Tuning a nanobody against a pentapeptide repeat protein

A phenylalanine on a loop of a Pseudanabaena pentapeptide repeat protein sits at the heart of this site, met by both CDR2 and CDR3 of a 123-residue nanobody. Every structure and binding outcome here is computed, and none is measured.

Target sequence: MDAKEFLQVYRAGRKVFSNIDLVGADLQAIDLHKIDFSHALMSKANFANSKLCRANLTGADLSYSNLNSADLHRANLRYANLKGADLRNADLRGADLRGANLSWANMQDALFEGAQMTNVNFYNAKK

Starting nanobody: EVQLVESGGGLVQAGGSLRLFCAASGFTVDDYMMAWLRQAPGKRREWVATIINESVIMYADSVKDRFTISRDNAKNTVSLQMNSLKPEDTAIYFCARAETGGYLNTPETFDYWGQGTQVTVSS

Predicted complex (target, then binder):
């Protein structure tokens, strides 16, 4: 499913997109709050300025994605792959990051207050 | 030369408070993941708290809400404020630095640490 087809279906009311392939998709500045993207393939996707608050991103591949200024407040990111992701200015307050991979991620000015971070990998993360 | 020197340990009654200090030299604490670990008699070294920056701080469940890790970049120090102390908090406390980072809550992440400061909590 390409990004245009995804947006059509999403705007028609579908909220569950487990295991969807959106690799490299341009999804910037979109309201995706509470979406189920569990186990979605979204490496290199552009989510800059998107609203993903309360989204289910369990086990999602967000490696090398652009999450600059994304709203991830209270998102479920358990076991998500955020390797090399751009998280500058992202709001991760209250997010569940347990088991996530943030290695090589850029976390400058990201907010993590109240986030759950047991077993998060911060190897070479940029602060 | 990287050096970490802990201070502020001592004897305190249960329910009391202590503040530990870690003076760093040879590097800037603001540039690294810093932690406190502790080792009780006859036990393995266990992780207590980690700070990457003011937004990324994590505590062991056994000390959450009682201990506060902080840093003072102007003095190049890391501190551990310990409140509501219990006899089970009795240990040698070590300040630690990770060279490249890693998991926040794993002692193996940390490559450098000092000689430690003794904290003894009497009942």
């Amino acid at each position: 499913m390409d990004a245009k087809e995804f947006l059509q279906v999403y705007r028609a009311g579908r909220k569950v997109f487990s295991n969807i392939d959106l690799v490299g998709a341009d999804l910037q500045a979109i309201d995706l709050h509470k979406i189920d993207f569990s186990h979605a393939l979204m490496s290199k996707a552009n989510f800059a300025n998107s609203k993903l608050c309360r989204a289910n991103l369990t086990g999602a591949d967000l490696s090398y994605s652009n999450l600059n200024s994304a709203d991830l407040h209270r998102a479920n990111l358990r076991y998500a792959n955020l390797k090399g992701a751009d998280l500058r200015n992202a709001d991760l307050r209250g997010a569940d990051l347990r088991g996530a991979n943030l290695s090589w991620a850029n976390m400058q000015d990201a907010l993590f207050e109240g986030a759950q971070m047991t077993n998060v990998n911060f190897y070479n993360a940029k602060k | 030369e990287v050096q970490l020197v802990e201070s502020g340990g001592g004897l305190v009654q249960a329910g009391g408070s202590l503040r530990l200090f870690c003076a760093a030299s040879g590097f800037t604490v603001d540039d690294y993941m810093m932690a406190w670990l502790r080792q009780a008699p006859g036990k393995r070294r266990e992780w207590v708290a980690t700070i990457i920056n003011e937004s990324v701080i994590m505590y062991a469940d056994s000390v959450k809400d009682r201990f506060t890790i902080s840093r003072d970049n102007a003095k190049n120090t890391v501190s551990l404020q310990m409140n509501s102390l219990k006899p089970e908090d009795t240990a040698i406390y070590f300040c630690a630095r990770a060279e490249t980072g890693g998991y926040l809550n794993t002692p193996e992440t940390f490559d450098y640490w000092g000689q430690g400061t003794q904290v003894t909590v009497s009942s």

Numbering is sequential along each chain, with no antibody scheme, and all mutations are in the nanobody. At the start, its I52, V56 and L104 rest against that phenylalanine, target F122, while its G102 joins it through a backbone hydrogen bond.

In CDR3, G101 grazes target Y123, and N105 grazes target T118 and N119. Does G101L/N105D bring about stronger binding than that of the starting design?

Result: No, predicted binding weakens, and the pair is dropped. No reliable complex emerges. Lost glycine flexibility or the new charge could be responsible, but their effects cannot be separated.

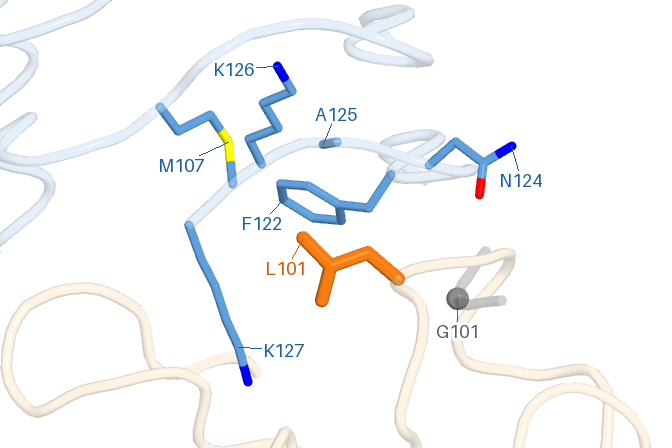
G101L near target F122, N124 and K127, with the old side chain gray, the new one orange and target residues blue. Only one of the repeated predictions is pictured each time, with dashes for its possible hydrogen bonds; the text counts only contacts that most of the models share.

S55 in CDR2 hydrogen-bonds to the backbone of target F112. Is the S55I design a stronger binder?

Result: No, it is predicted to be weaker, and serine stays. Its placement on the target is uncertain. Isoleucine has no hydroxyl, so it probably forfeits that bond.

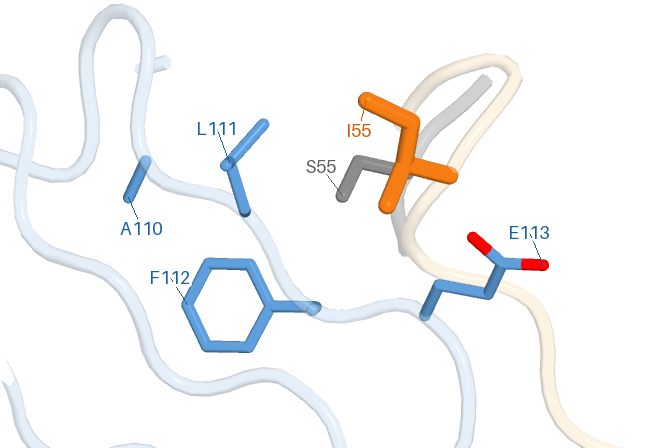
S55I beside target L111, F112 and E113.

Y103 in CDR3 lies against target N119, V120 and N121. Is Y103E a neutral change as far as binding goes?

Result: No, it is modelled as detrimental, so tyrosine remains. There is no dependable pose to inspect, but a charged, flexible glutamate is likely a poor substitute for a broad ring.

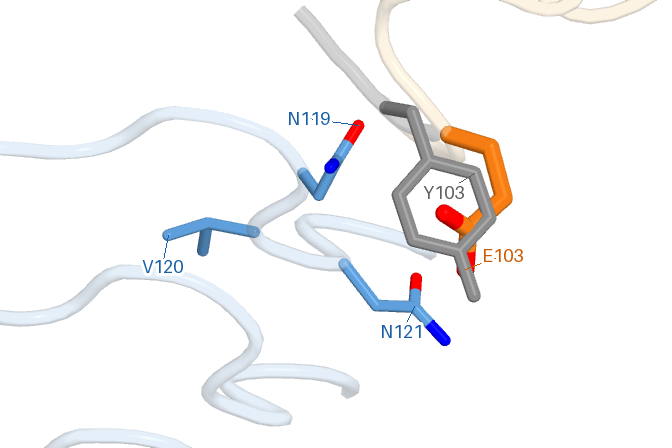
Y103E with target N119, V120 and N121.

N53 in CDR2 only brushes target K127. Does N53S strengthen binding?

Result: No, computed binding weakens, and the start is still the best design so far. The variant has no well-defined pose, and so faint an original contact does not explain the loss.

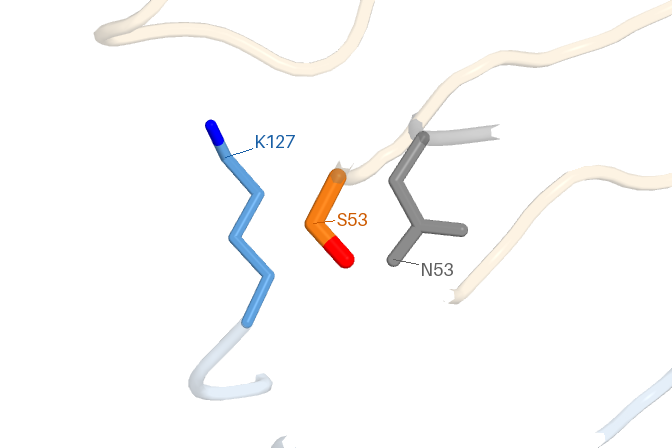
N53S near target K127.

T100 in CDR3 rests on target Y123 and pairs backbone to backbone with target N124. Is the T100Q design a stronger binder?

Result: Yes, it is predicted to be stronger and becomes the best design so far. Glutamine keeps both contacts and adds a hydrogen bond to target Y123. That bond need not be the cause: a polar side chain that does not branch next to the backbone may simply fit better.

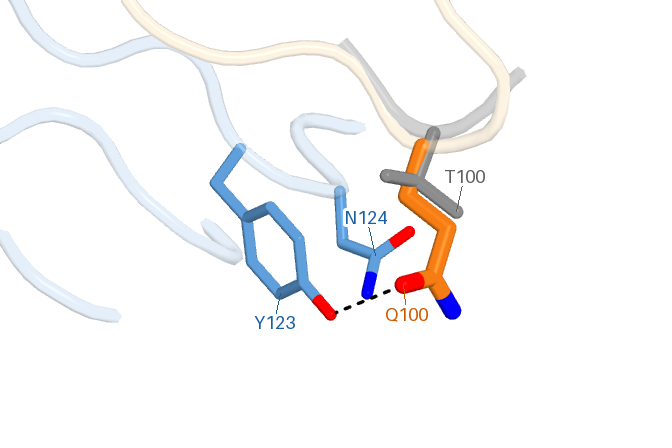
T100Q beside target Y123 and N124.

In this new design, N105 hydrogen-bonds to the backbone of target N119. Is N105E neutral for binding?

Result: No, it brings a large predicted benefit and is carried forward. Glutamate bonds to the same backbone, so the contacts alone do not explain the gain. Its longer reach combined with its negative charge may make it a better acceptor there.

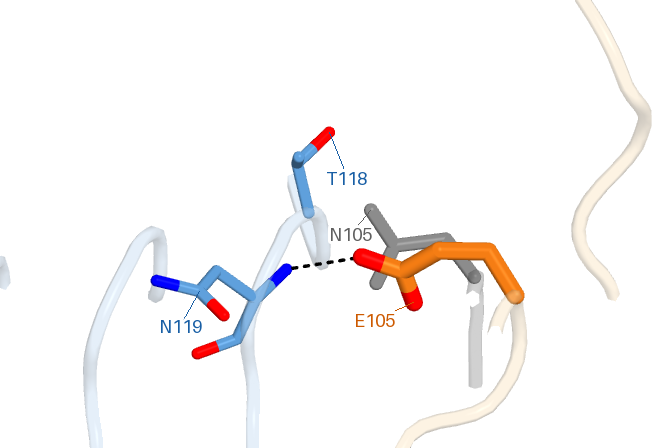
N105E with target T118 and N119.

I52 in CDR2 sits against target M107, F122 and K127, while T106 in CDR3 has no lasting contact. Does I52L/T106R bring about stronger binding than that of the best design so far?

Result: Yes, stronger binding is predicted, and both mutations are kept. L52 still meets target F122 and K127, though no longer M107, and R106 hydrogen-bonds to target N119. Arginine's reach may help, but neither mutation can be credited alone.

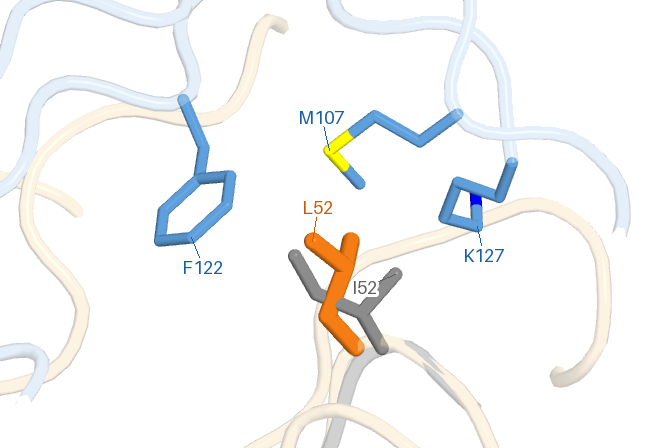
I52L among target M107, F122 and K127.

The ring of Y103 still covers target N119, V120 and N121. Is the Y103F design a stronger binder?

Result: No, it is expected to bind about as well, and tyrosine is retained. Phenylalanine covers the same residues, suggesting that the ring matters more than its hydroxyl.

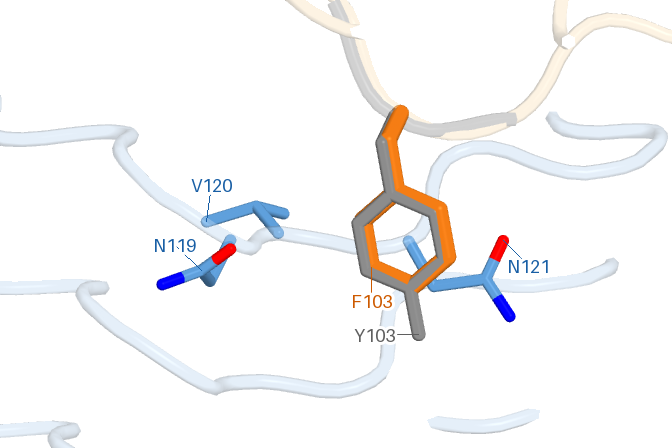
Y103F alongside target N119, V120 and N121.

M33 in CDR1 lightly touches target F122 and K127, and E54 in CDR2 skims target E113. Is M33Y/E54R a neutral change?

Result: No, it is highly detrimental to predicted binding and is discarded. Y33 hydrogen-bonds to the backbone of target F122, while R54 still only skims E113. Elsewhere, L52 loses its packing against target F122, as does M58 against target T118. The larger side chains may displace CDR2, though either mutation could be responsible.

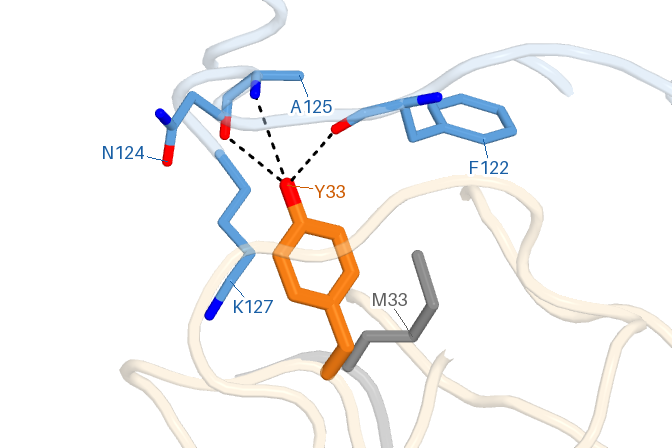
M33Y near target F122, N124 and K127.

Q100 now leans on target Y123 and holds target N124 through both backbone pairing and a further hydrogen bond. Does Q100D make binding stronger?

Result: No; computed binding roughly matches the best design so far, which keeps glutamine. Aspartate preserves the packing and backbone pairing, so the further bond seems dispensable.

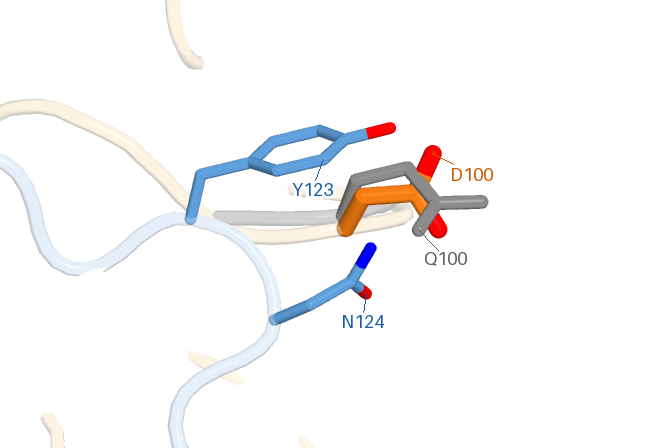
Q100D beside target Y123 and N124.

E105 lies against target T118 and hydrogen-bonds to the backbone of target N119. Is the E105H design a stronger binder?

Result: No, it is predicted to be far weaker, and glutamate stays. Histidine touches and hydrogen-bonds to N119, but the backbone bond and T118 contact disappear, along with the bond from nanobody R106 to N119. The ring probably cannot reproduce glutamate's geometry or charge.

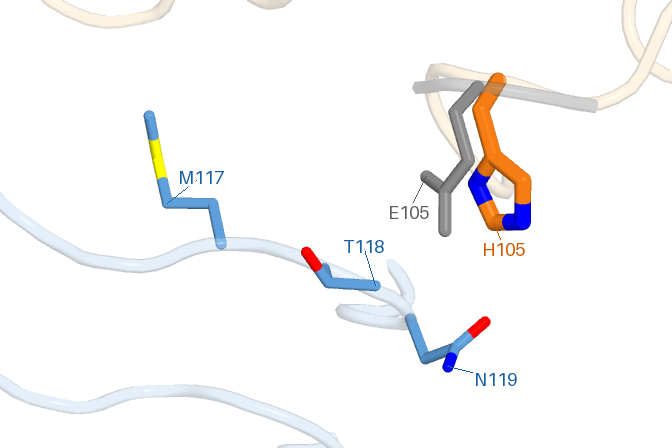
E105H with target M117, T118 and N119.

L104 in CDR3 nestles against target M117 and F122. Is L104R neutral as far as binding goes?

Result: No, it is modelled as severely detrimental, so leucine remains. No trustworthy pose is found. These nonpolar target side chains likely offer nothing to offset burying a charge.

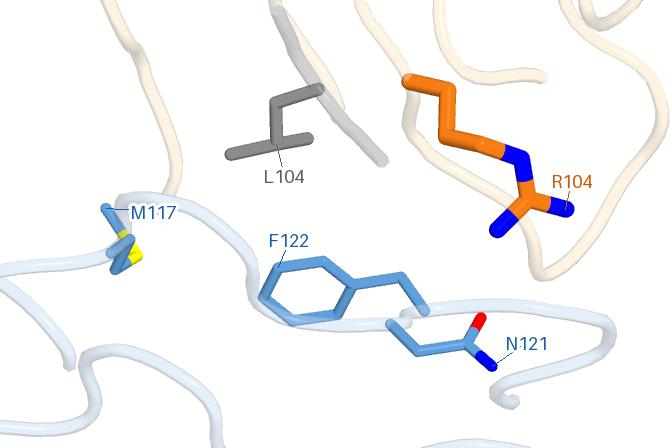
L104R laid onto the earlier design's pose, with target M117, N121 and F122.

D31 in CDR1 makes only glancing contact with target K127. Does D31E lead to stronger binding?

Result: No; predicted binding is about level, and the mutation is not kept. E31 hydrogen-bonds to K127 through its own backbone, which suggests that the longer side chain adds little.

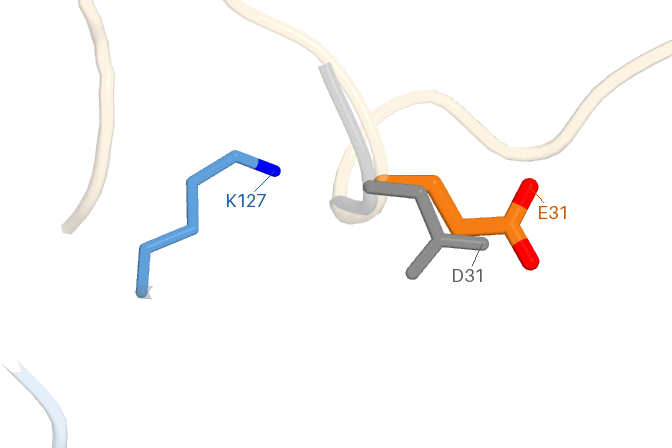
D31E near target K127.

S55 now touches target F112, bonds to its backbone and also hydrogen-bonds to target E113. Is the S55F design a stronger binder?

Result: No, it is computed to be weaker, and serine is retained. Phenylalanine rests on target L111 and F112 but makes neither hydrogen bond. As with isoleucine, nonpolar bulk seems a poor trade for a small hydroxyl.

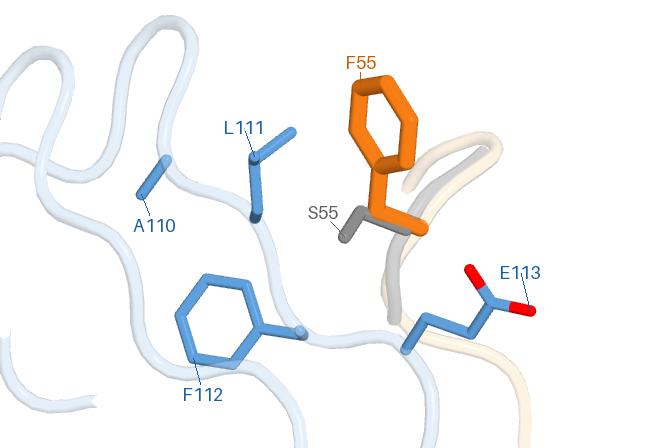
S55F beside target L111, F112 and E113.

Q100 engages target Y123 and N124, while Y103 spans target N119 to N121. Is Q100L/Y103R a neutral change?

Result: No, predicted binding suffers greatly, and the pair is dropped. The nanobody cannot be placed with confidence. Losing the ring at 103 would fit the Y103E outcome, but losing polarity at 100 may also contribute.

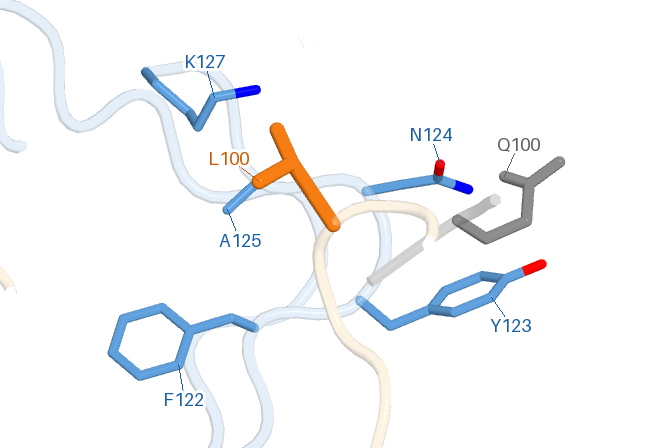
Q100L laid onto the earlier design's pose, with target F122, Y123 and N124.

E105 holds its place against target T118 and the backbone of target N119. Does E105N, which restores the starting residue, bring about stronger binding?

Result: No, modelled binding weakens sharply, and glutamate stays. Asparagine only grazes those residues, supporting the inference that reach, perhaps together with charge, matters here.

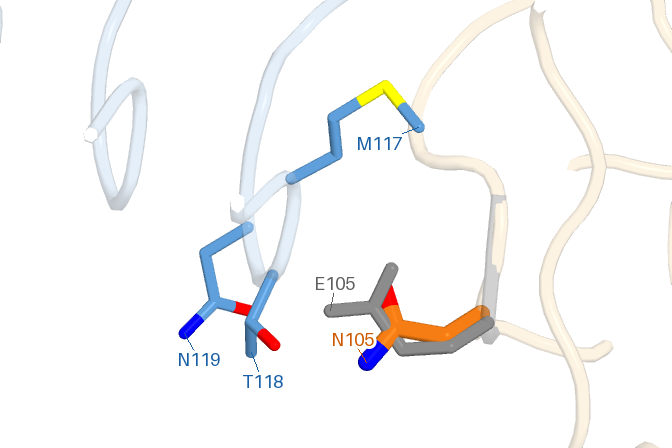
E105N with target T118 and N119.

The best design overall is I52L/T100Q/N105E/T106R. It is predicted to bind far better than the start, with a confidently modelled interface.

Final sequence: EVQLVESGGGLVQAGGSLRLFCAASGFTVDDYMMAWLRQAPGKRREWVATILNESVIMYADSVKDRFTISRDNAKNTVSLQMNSLKPEDTAIYFCARAEQGGYLERPETFDYWGQGTQVTVSS

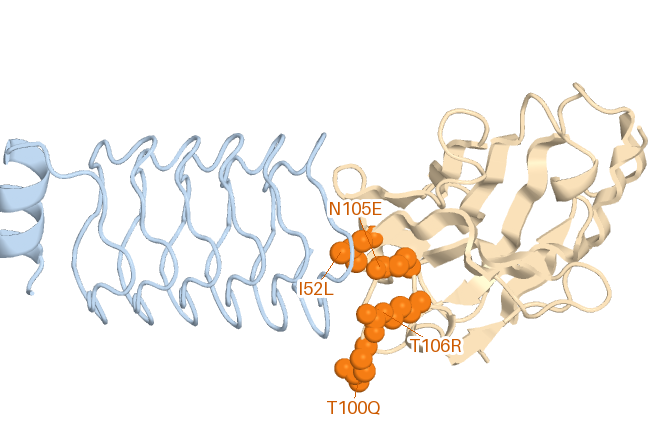
The whole final complex, with the target pale blue, the nanobody pale orange and the side chains that differ from the start as orange spheres.

Against this target, the predictions favor an interface carried by CDR3 and CDR2. In CDR3, positions 100 and 102 pair with the backbone of target N124 and F122, and glutamine or aspartate serves about equally at 100. They favor an aromatic ring at 103 over target N119 to N121, and a nonpolar leucine at 104 against target M117 and F122. Glutamate at 105, reaching target T118 and the N119 backbone, gives the clearest predicted gain. Arginine at 106 also reaches N119, though its benefit appears only in combination with leucine at 52.

In CDR2, the favored design has nonpolar side chains at 52, 56 and 58 covering target F112, M117 and F122, although 56 and 58 are never varied. Beside them, position 55 does best with a small, hydrogen-bonding serine.

The predictions argue against nonpolar bulk at 55, serine at 53, a charged residue replacing the ring at 103 or the leucine at 104, and histidine or asparagine at 105. They also disfavor M33Y/E54R, where a new hydrogen bond arrives at the expense of existing packing.